The target is a YxeA family protein, with the sequence MFKDQAYTQIKGEGKLDNQHKQYEYTLPAYNEKGEEIQLTFSKFGEDQFKQGAYLRLYMKDKDGKKVVTSYEEVKKEELPDKVKEKLQATP

The starting nanobody, numbered sequentially along its chain, is EVQLVESGGGLVQPGRSLTLSCAASGSIDSFIEMGWYRQAPGKQRELVAAIQGDKTVYADSVKGRFTISRDNAKNSIYLQMNSLRPEDTALYYCARLDPPPGTETYWGQGTQVTVSS

Predicted complex (target, then binder):
Amino acid sequence: MFKDQAYTQIKGEGKLDNQHKQYEYTLPAYNEKGEEIQLTFSKFGEDQFKQGAYLRLYMKDKDGKKVVTSYEEVKKEELPDKVKEKLQATP
Amino acid sequence: EVQLVESGGGLVQPGRSLTLSCAASGSIDSFIEMGWYRQAPGKQRELVAAIQGDKTVYADSVKGRFTISRDNAKNSIYLQMNSLRPEDTALYYCARLDPPPGTETYWGQGTQVTVSS
Repeated sequence: MFKDQAYTQIKGEGKLDNQHKQYEYTLPAYNEKGEEIQLTFSKFGEDQFKQGAYLRLYMKDKDGKKVVTSYEEVKKEELPDKVKEKLQATP
Repeated sequence: EVQLVESGGGLVQPGRSLTLSCAASGSIDSFIEMGWYRQAPGKQRELVAAIQGDKTVYADSVKGRFTISRDNAKNSIYLQMNSLRPEDTALYYCARLDPPPGTETYWGQGTQVTVSS
């Protein structure tokens, strides 16, 4: 079971949503046990996340789905060990 | 249920200013995106300005003239409209966009702004 947070690394460009002035990302994220979930989240504004950035994503359950409600950039050293393993194994 | 109530619209002469207000019934936190949209007769609804946390975006047609702001204590956003032009005439809507964007948008009933000589 996922806690209220998961981790991802920015790989690839986000999809521009010009109507809402933001970039949307759909990426694999991992909880502290290394369990994978695909999450969709957006960066407000017209600037993308830096490639390779690590994010901690905070989530809530909504209508039976996990939705990202906020995020923060973290350093690699802040990642759980199992998350580091999963992110290093993904090109 | 989210309710949004706009106010502050009216009839003004070109070059004048108005401030629109939007009160939200639920809490707005730093990651809730709020915005102002407008719809002129015969046109599609378009983004005017949006705010999330300390970040703001504006339509090109209003940059430098309009300013969006947020007061979390009052669960409200505002739109300061300066140097109004006849082309700004529209029904102005407050909107709340729940994540992920494009999934759910809550709209107010709108407040009319008319800019005429």

Every structure and binding outcome here comes from prediction rather than measurement.

How does Q52M/D98Q compare with the starting design? It probably underperforms it. The substitutions make a CDR2 position more hydrophobic and remove a negative charge from CDR3, but neither binder can be placed reliably on the target, so contacts cannot explain the result.

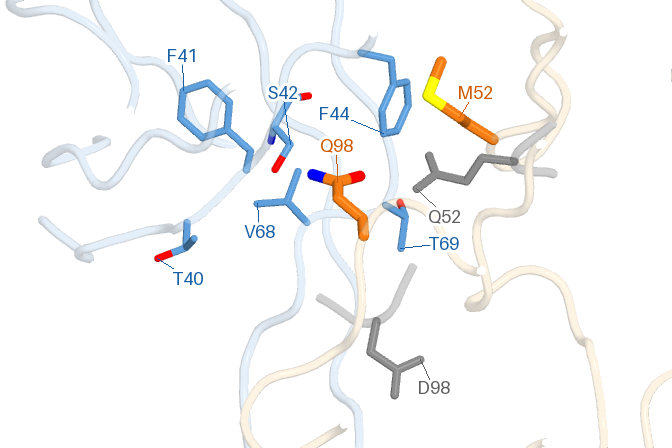
Q52M/D98Q near target S42, F44 and T69, with the old binder laid onto the new pose, old side chains in gray, new ones in orange and target residues in blue. The close-ups each come from a single predicted structure, whose polar contacts are dashed; a bond that most other predictions lack is treated as absent in the text.

How does K55W/P100L alter the interaction? The predicted interaction is diminished. A CDR2 charge gives way to an aromatic ring and CDR3 loses a rigid proline, but with the pose still uncertain, the cause remains open.

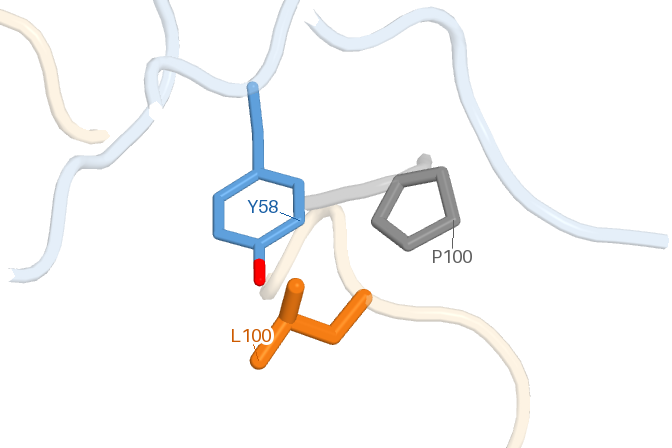
P100L near target Y58, with the old binder laid onto the new pose.

Does I51W/P101Y improve, impair or maintain binding? It likely impairs predicted binding. These large aromatics in CDR2 and CDR3 again yield no dependable pose to interpret, and the starting design remains the current lead.

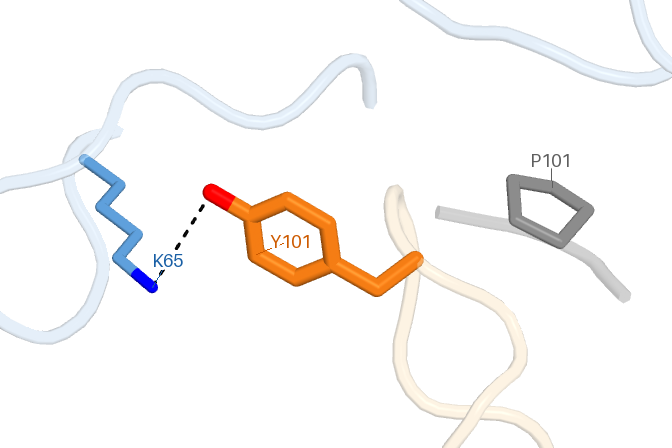
P101Y near target K65, with the old binder laid onto the new pose.

How does E33V fare against the current lead? It probably outperforms it, and is carried forward. The binder now has a credible pose, with V33 of CDR1 resting against F44 on a target strand. A small hydrophobic side chain plausibly suits that aromatic ring better than glutamate, whose charge is costly to bury.

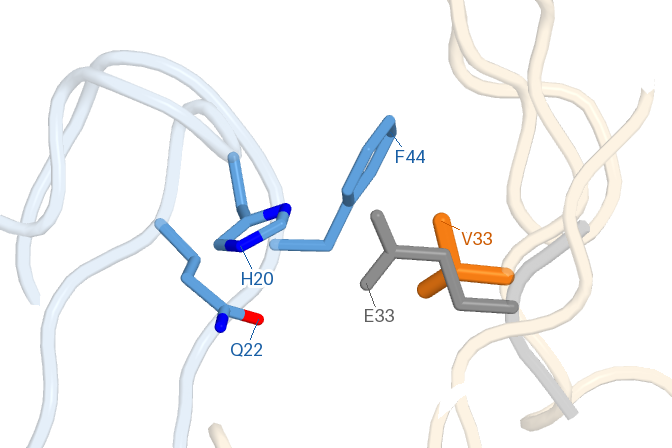
E33V with target H20, Q22 and F44.

What does D98H/P101T do to the interaction? The modelled interaction is enhanced, and this candidate becomes the current lead. In CDR3, D98 has no lasting contact, whereas H98 lies against target T69 and hydrogen-bonds to its backbone. P101 sits on target E24, T40, F41 and S42; T101 instead meets target V67 and makes two hydrogen bonds to the V68 backbone, one from its own backbone. Binder P99 also moves from target T69 to pair backbones with S42. The loop seems to settle differently along the strands, though neither substitution can be credited alone.

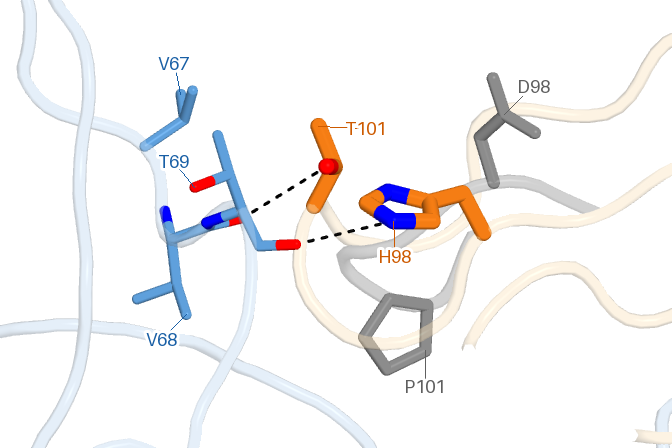
D98H/P101T with target V67, V68 and T69, the old binder laid onto the new pose.

Does L97V help or hinder binding? It is predicted to impair binding severely. L97 in CDR3 leans on H20 in a target loop, a contact the shorter valine cannot hold. Binder P99 also loses its hold on target S42, while P100 trades target T69 for F41. Reach at position 97 may help position the whole loop.

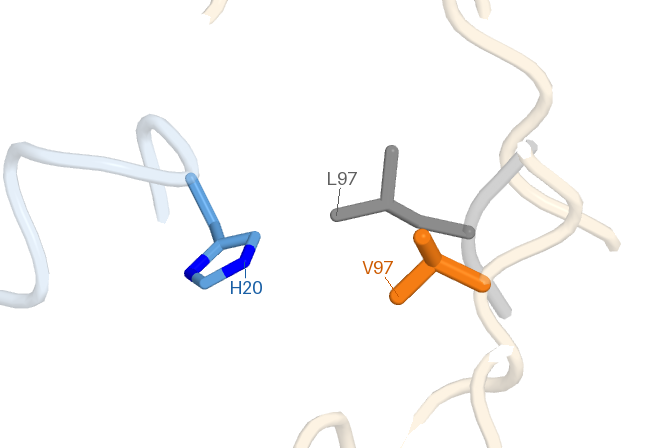
L97V beside target H20.

How does H98N measure up to the current lead? It probably underperforms by a wide margin. Asparagine only grazes target T69, without histidine's packing or hydrogen bond, and binder T101 loses one bond to target V68. Polarity alone appears insufficient here, where histidine also offers a flat ring to pack with.

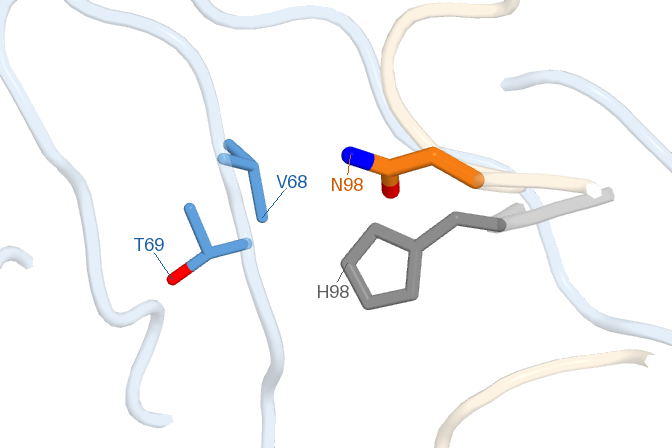
H98N beside target V68 and T69.

How does T101R change the interaction? The computed interaction is diminished. Arginine preserves the backbone pairing with target V68 but lacks threonine's second hydrogen bond and its contact with target V67. A long, charged side chain may fit poorly so close to this strand.

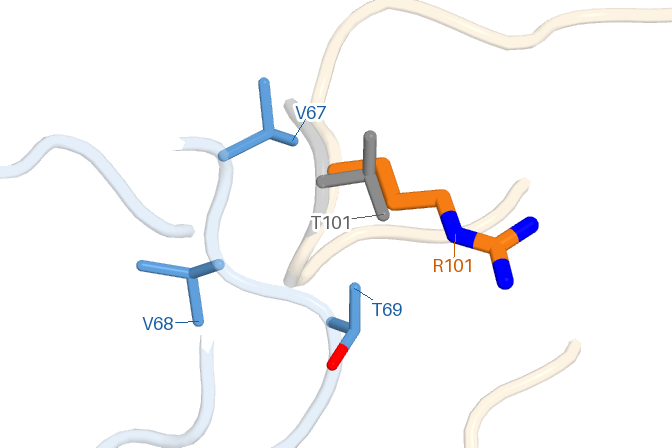
T101R with target V67, V68 and T69.

Is binding better, worse or unchanged with V57D/T105I? It is expected to be far worse. V57 in CDR2 nestles against target K21 and F44, while T105 in CDR3 has no stable partner; after the change, no reliable pose remains. Putting a charge beside target F44 is the likelier culprit, but the substitutions are not tested separately.

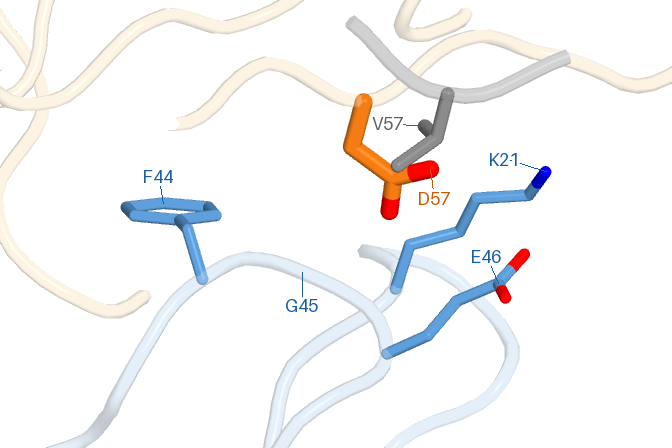
V57D with target K21, F44, G45 and E46.

Where does I51L/P100G stand against the current lead? It probably falls far behind. Position 51 in CDR2 only brushes target F44 with either residue. P100, however, fits against target V68, T69, S70 and Y71, whereas glycine merely skims T40, F41 and V68. Binder H98 and T101 lose their hydrogen bonds to the target, although F31 gains contact with target T69. The pattern suggests that proline supplies both packing surface and loop stiffness, with I51L's share unknown.

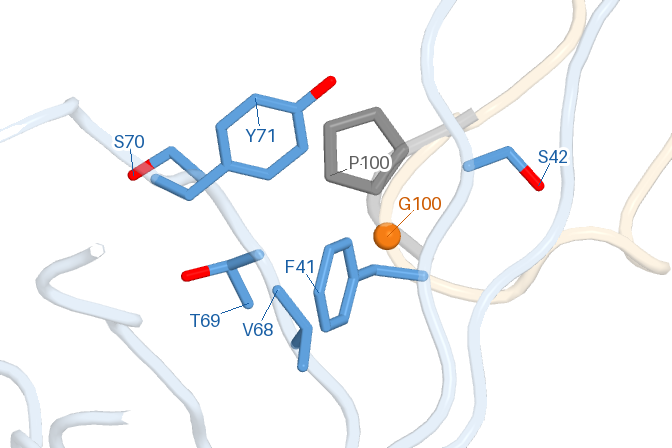
P100G with target F41, S42 and V68 through Y71.

What happens to the interaction with V33W/Q52W? It is greatly diminished in the prediction. Binder V33 and Q52 both already press on target F44, and with two tryptophans there is no longer a trustworthy pose. Crowding around that ring is a reasonable guess.

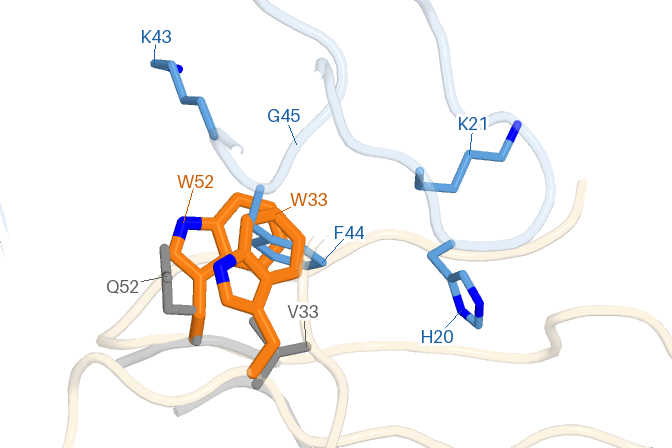
V33W/Q52W near target H20, K21 and F44, with the variant laid onto the earlier design's pose.

Does L97R/T101S strengthen or weaken binding? It likely improves predicted binding, and both substitutions join the current lead. R97 keeps leucine's contact with target H20 and adds hydrogen bonds to the H20 backbone and to target Q22. S101 retains the backbone pairing with target V68 but gives up the second bond and the V67 contact. Binder P100 also leaves target T69 and S70, and binder E104 loses a salt bridge to target K62. Arginine's long stem and polar tip may outweigh these losses, though its effect is not isolated.

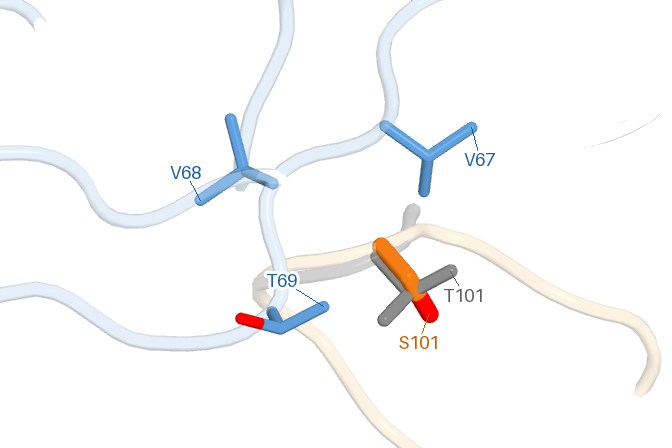
T101S with target V67, V68 and T69.

How does F31A/K55Y compare with the current lead? It probably underperforms heavily. F31 in CDR1 covers target S70 and Y71, while alanine holds no contact. K55 in CDR2, despite lying near the like charge of target K43, touches F44, hydrogen-bonds to its backbone and forms a salt bridge with target D47. Tyrosine packs against target F44 and G45 and bonds to the E46 backbone, but cannot replace the charge pair. Binder P100 regains target S70. The missing ring, the missing salt bridge or both could account for the drop.

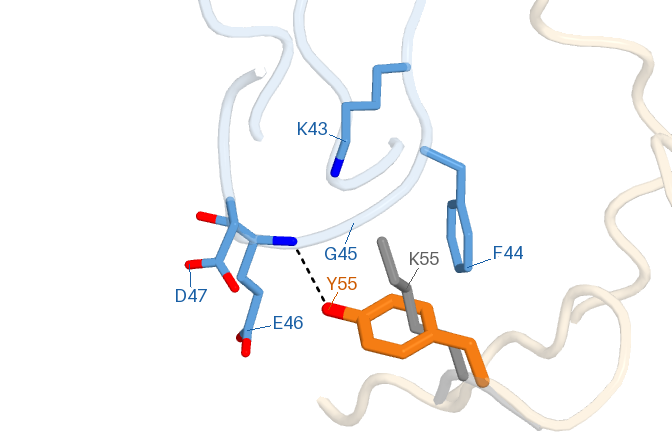
K55Y with target K43 through D47.

How does Q52R/P99G affect the interaction? The modelled interaction is diminished. Binder position 52 stays against target F44. Glycine, however, only grazes target Q22 and S42, where proline packs and pairs backbones with S42. That bond passes to binder P100, and S101 loses its bond to target V68. New contacts from binder V57 to target G45 and from P100 to target T69 apparently do not compensate.

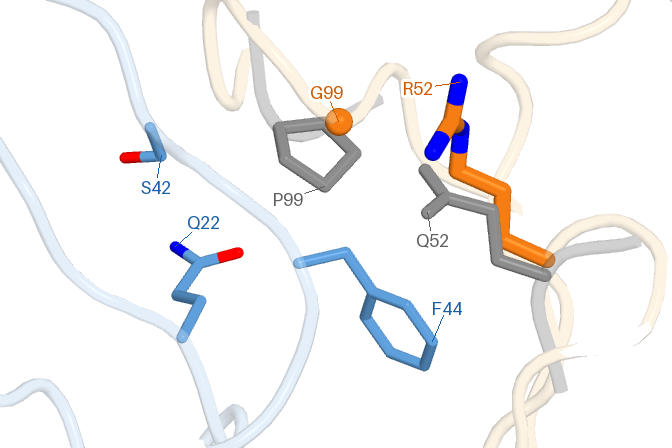
Q52R/P99G with target Q22, S42 and F44.

Does P99W improve, impair or maintain binding? It is predicted to impair it sharply. Tryptophan touches target S42 and reaches Y71, but proline's backbone bond to S42 disappears, and binder H98 loses both its packing and its bond to target T69. The large ring may push CDR3 out of alignment.

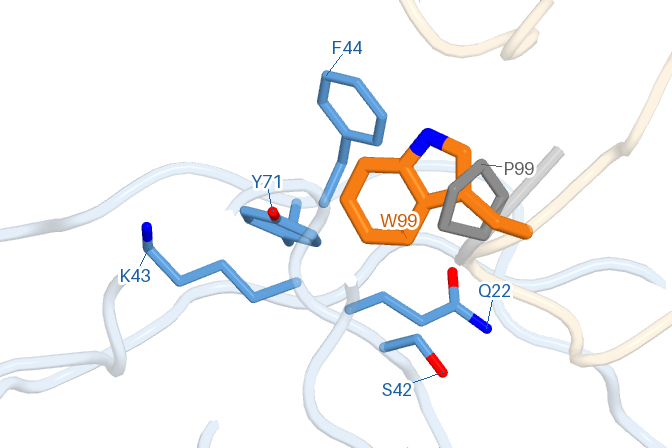
P99W with target Q22, S42, F44 and Y71.

How does S101I fare against the current lead? It probably underperforms it. The backbone pairing with target V68 survives, isoleucine adds contact with target V67, and binder P100 regains target T69, so the contacts do not explain the decline. Taken with the arginine candidate, this suggests that position 101 prefers a small polar residue.

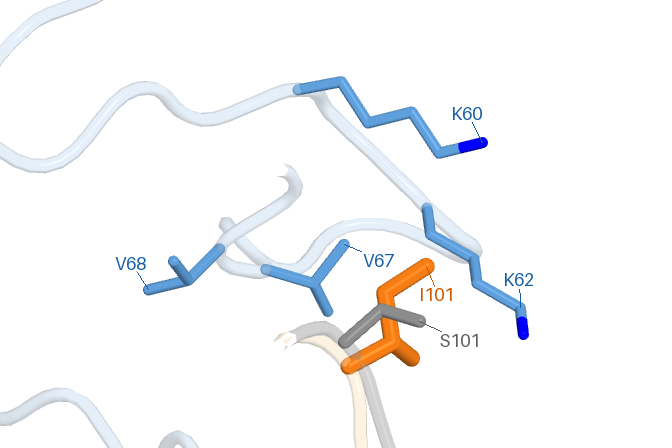
S101I with target K60, K62, V67 and V68.

What does P99G do to the interaction on its own? The predicted interaction is diminished. Glycine again only skims target Q22 and S42, and the S42 backbone bond shifts to binder P100. P100 also picks up target T69, and binder E104 recovers its salt bridge to target K62. Losing this proline is therefore costly even without Q52R, perhaps because the loop becomes looser and less well packed.

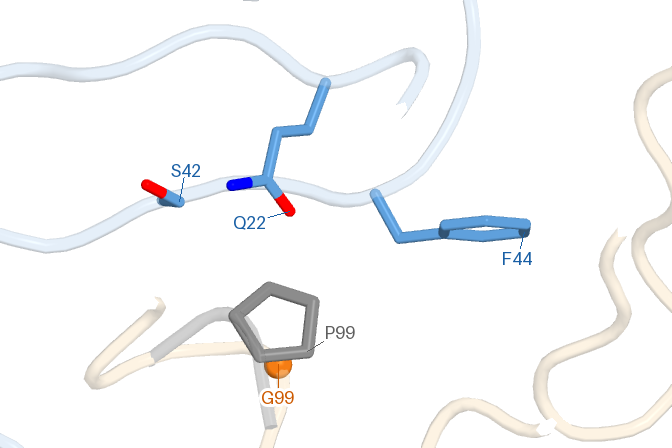
P99G with target Q22, S42 and F44.

The best candidate in the series carries E33V/L97R/D98H/P101S. It ranks far above the start and has a confidently predicted interface. Its sequence is EVQLVESGGGLVQPGRSLTLSCAASGSIDSFIVMGWYRQAPGKQRELVAAIQGDKTVYADSVKGRFTISRDNAKNSIYLQMNSLRPEDTALYYCARRHPPSGTETYWGQGTQVTVSS

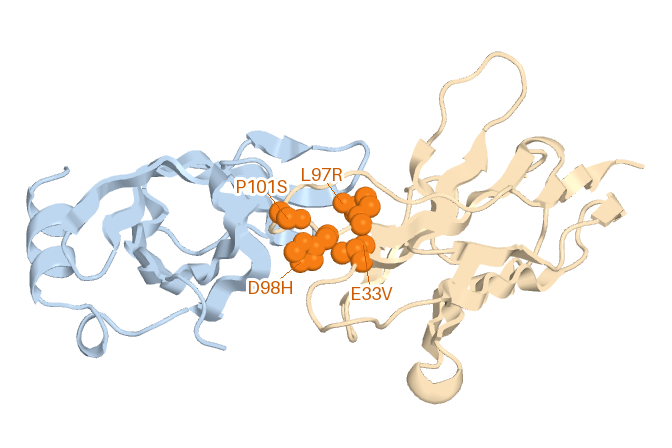
The whole final complex, with the target in pale blue, the binder in pale orange and side chains that differ from the start as orange spheres.

The predictions favor a binder that surrounds target F44 with modestly sized side chains: hydrophobic V33, A50 and V57, together with Q52. Beside them, binder K55 offers a positive charge to target D47. At target H20, they favor a long side chain at binder position 97, with arginine also bonding to target Q22, while framework Y37 and L47 add further contact with H20.

Along the target strands, the predictions favor a firmly shaped CDR3 that bonds to exposed backbone: histidine at 98 for target T69, proline at 99 for S42, proline at 100 to pack against V68 and Y71, and a small hydroxyl-bearing residue at 101 to pair with V68. The binder's aromatic F31 covers target S70 and Y71. The changes to avoid, by these predictions, are negative charges or paired bulky rings beside target F44, a short side chain at binder position 97, asparagine at 98, loss of the prolines at 99 and 100, and larger residues at 101, even when they add a contact.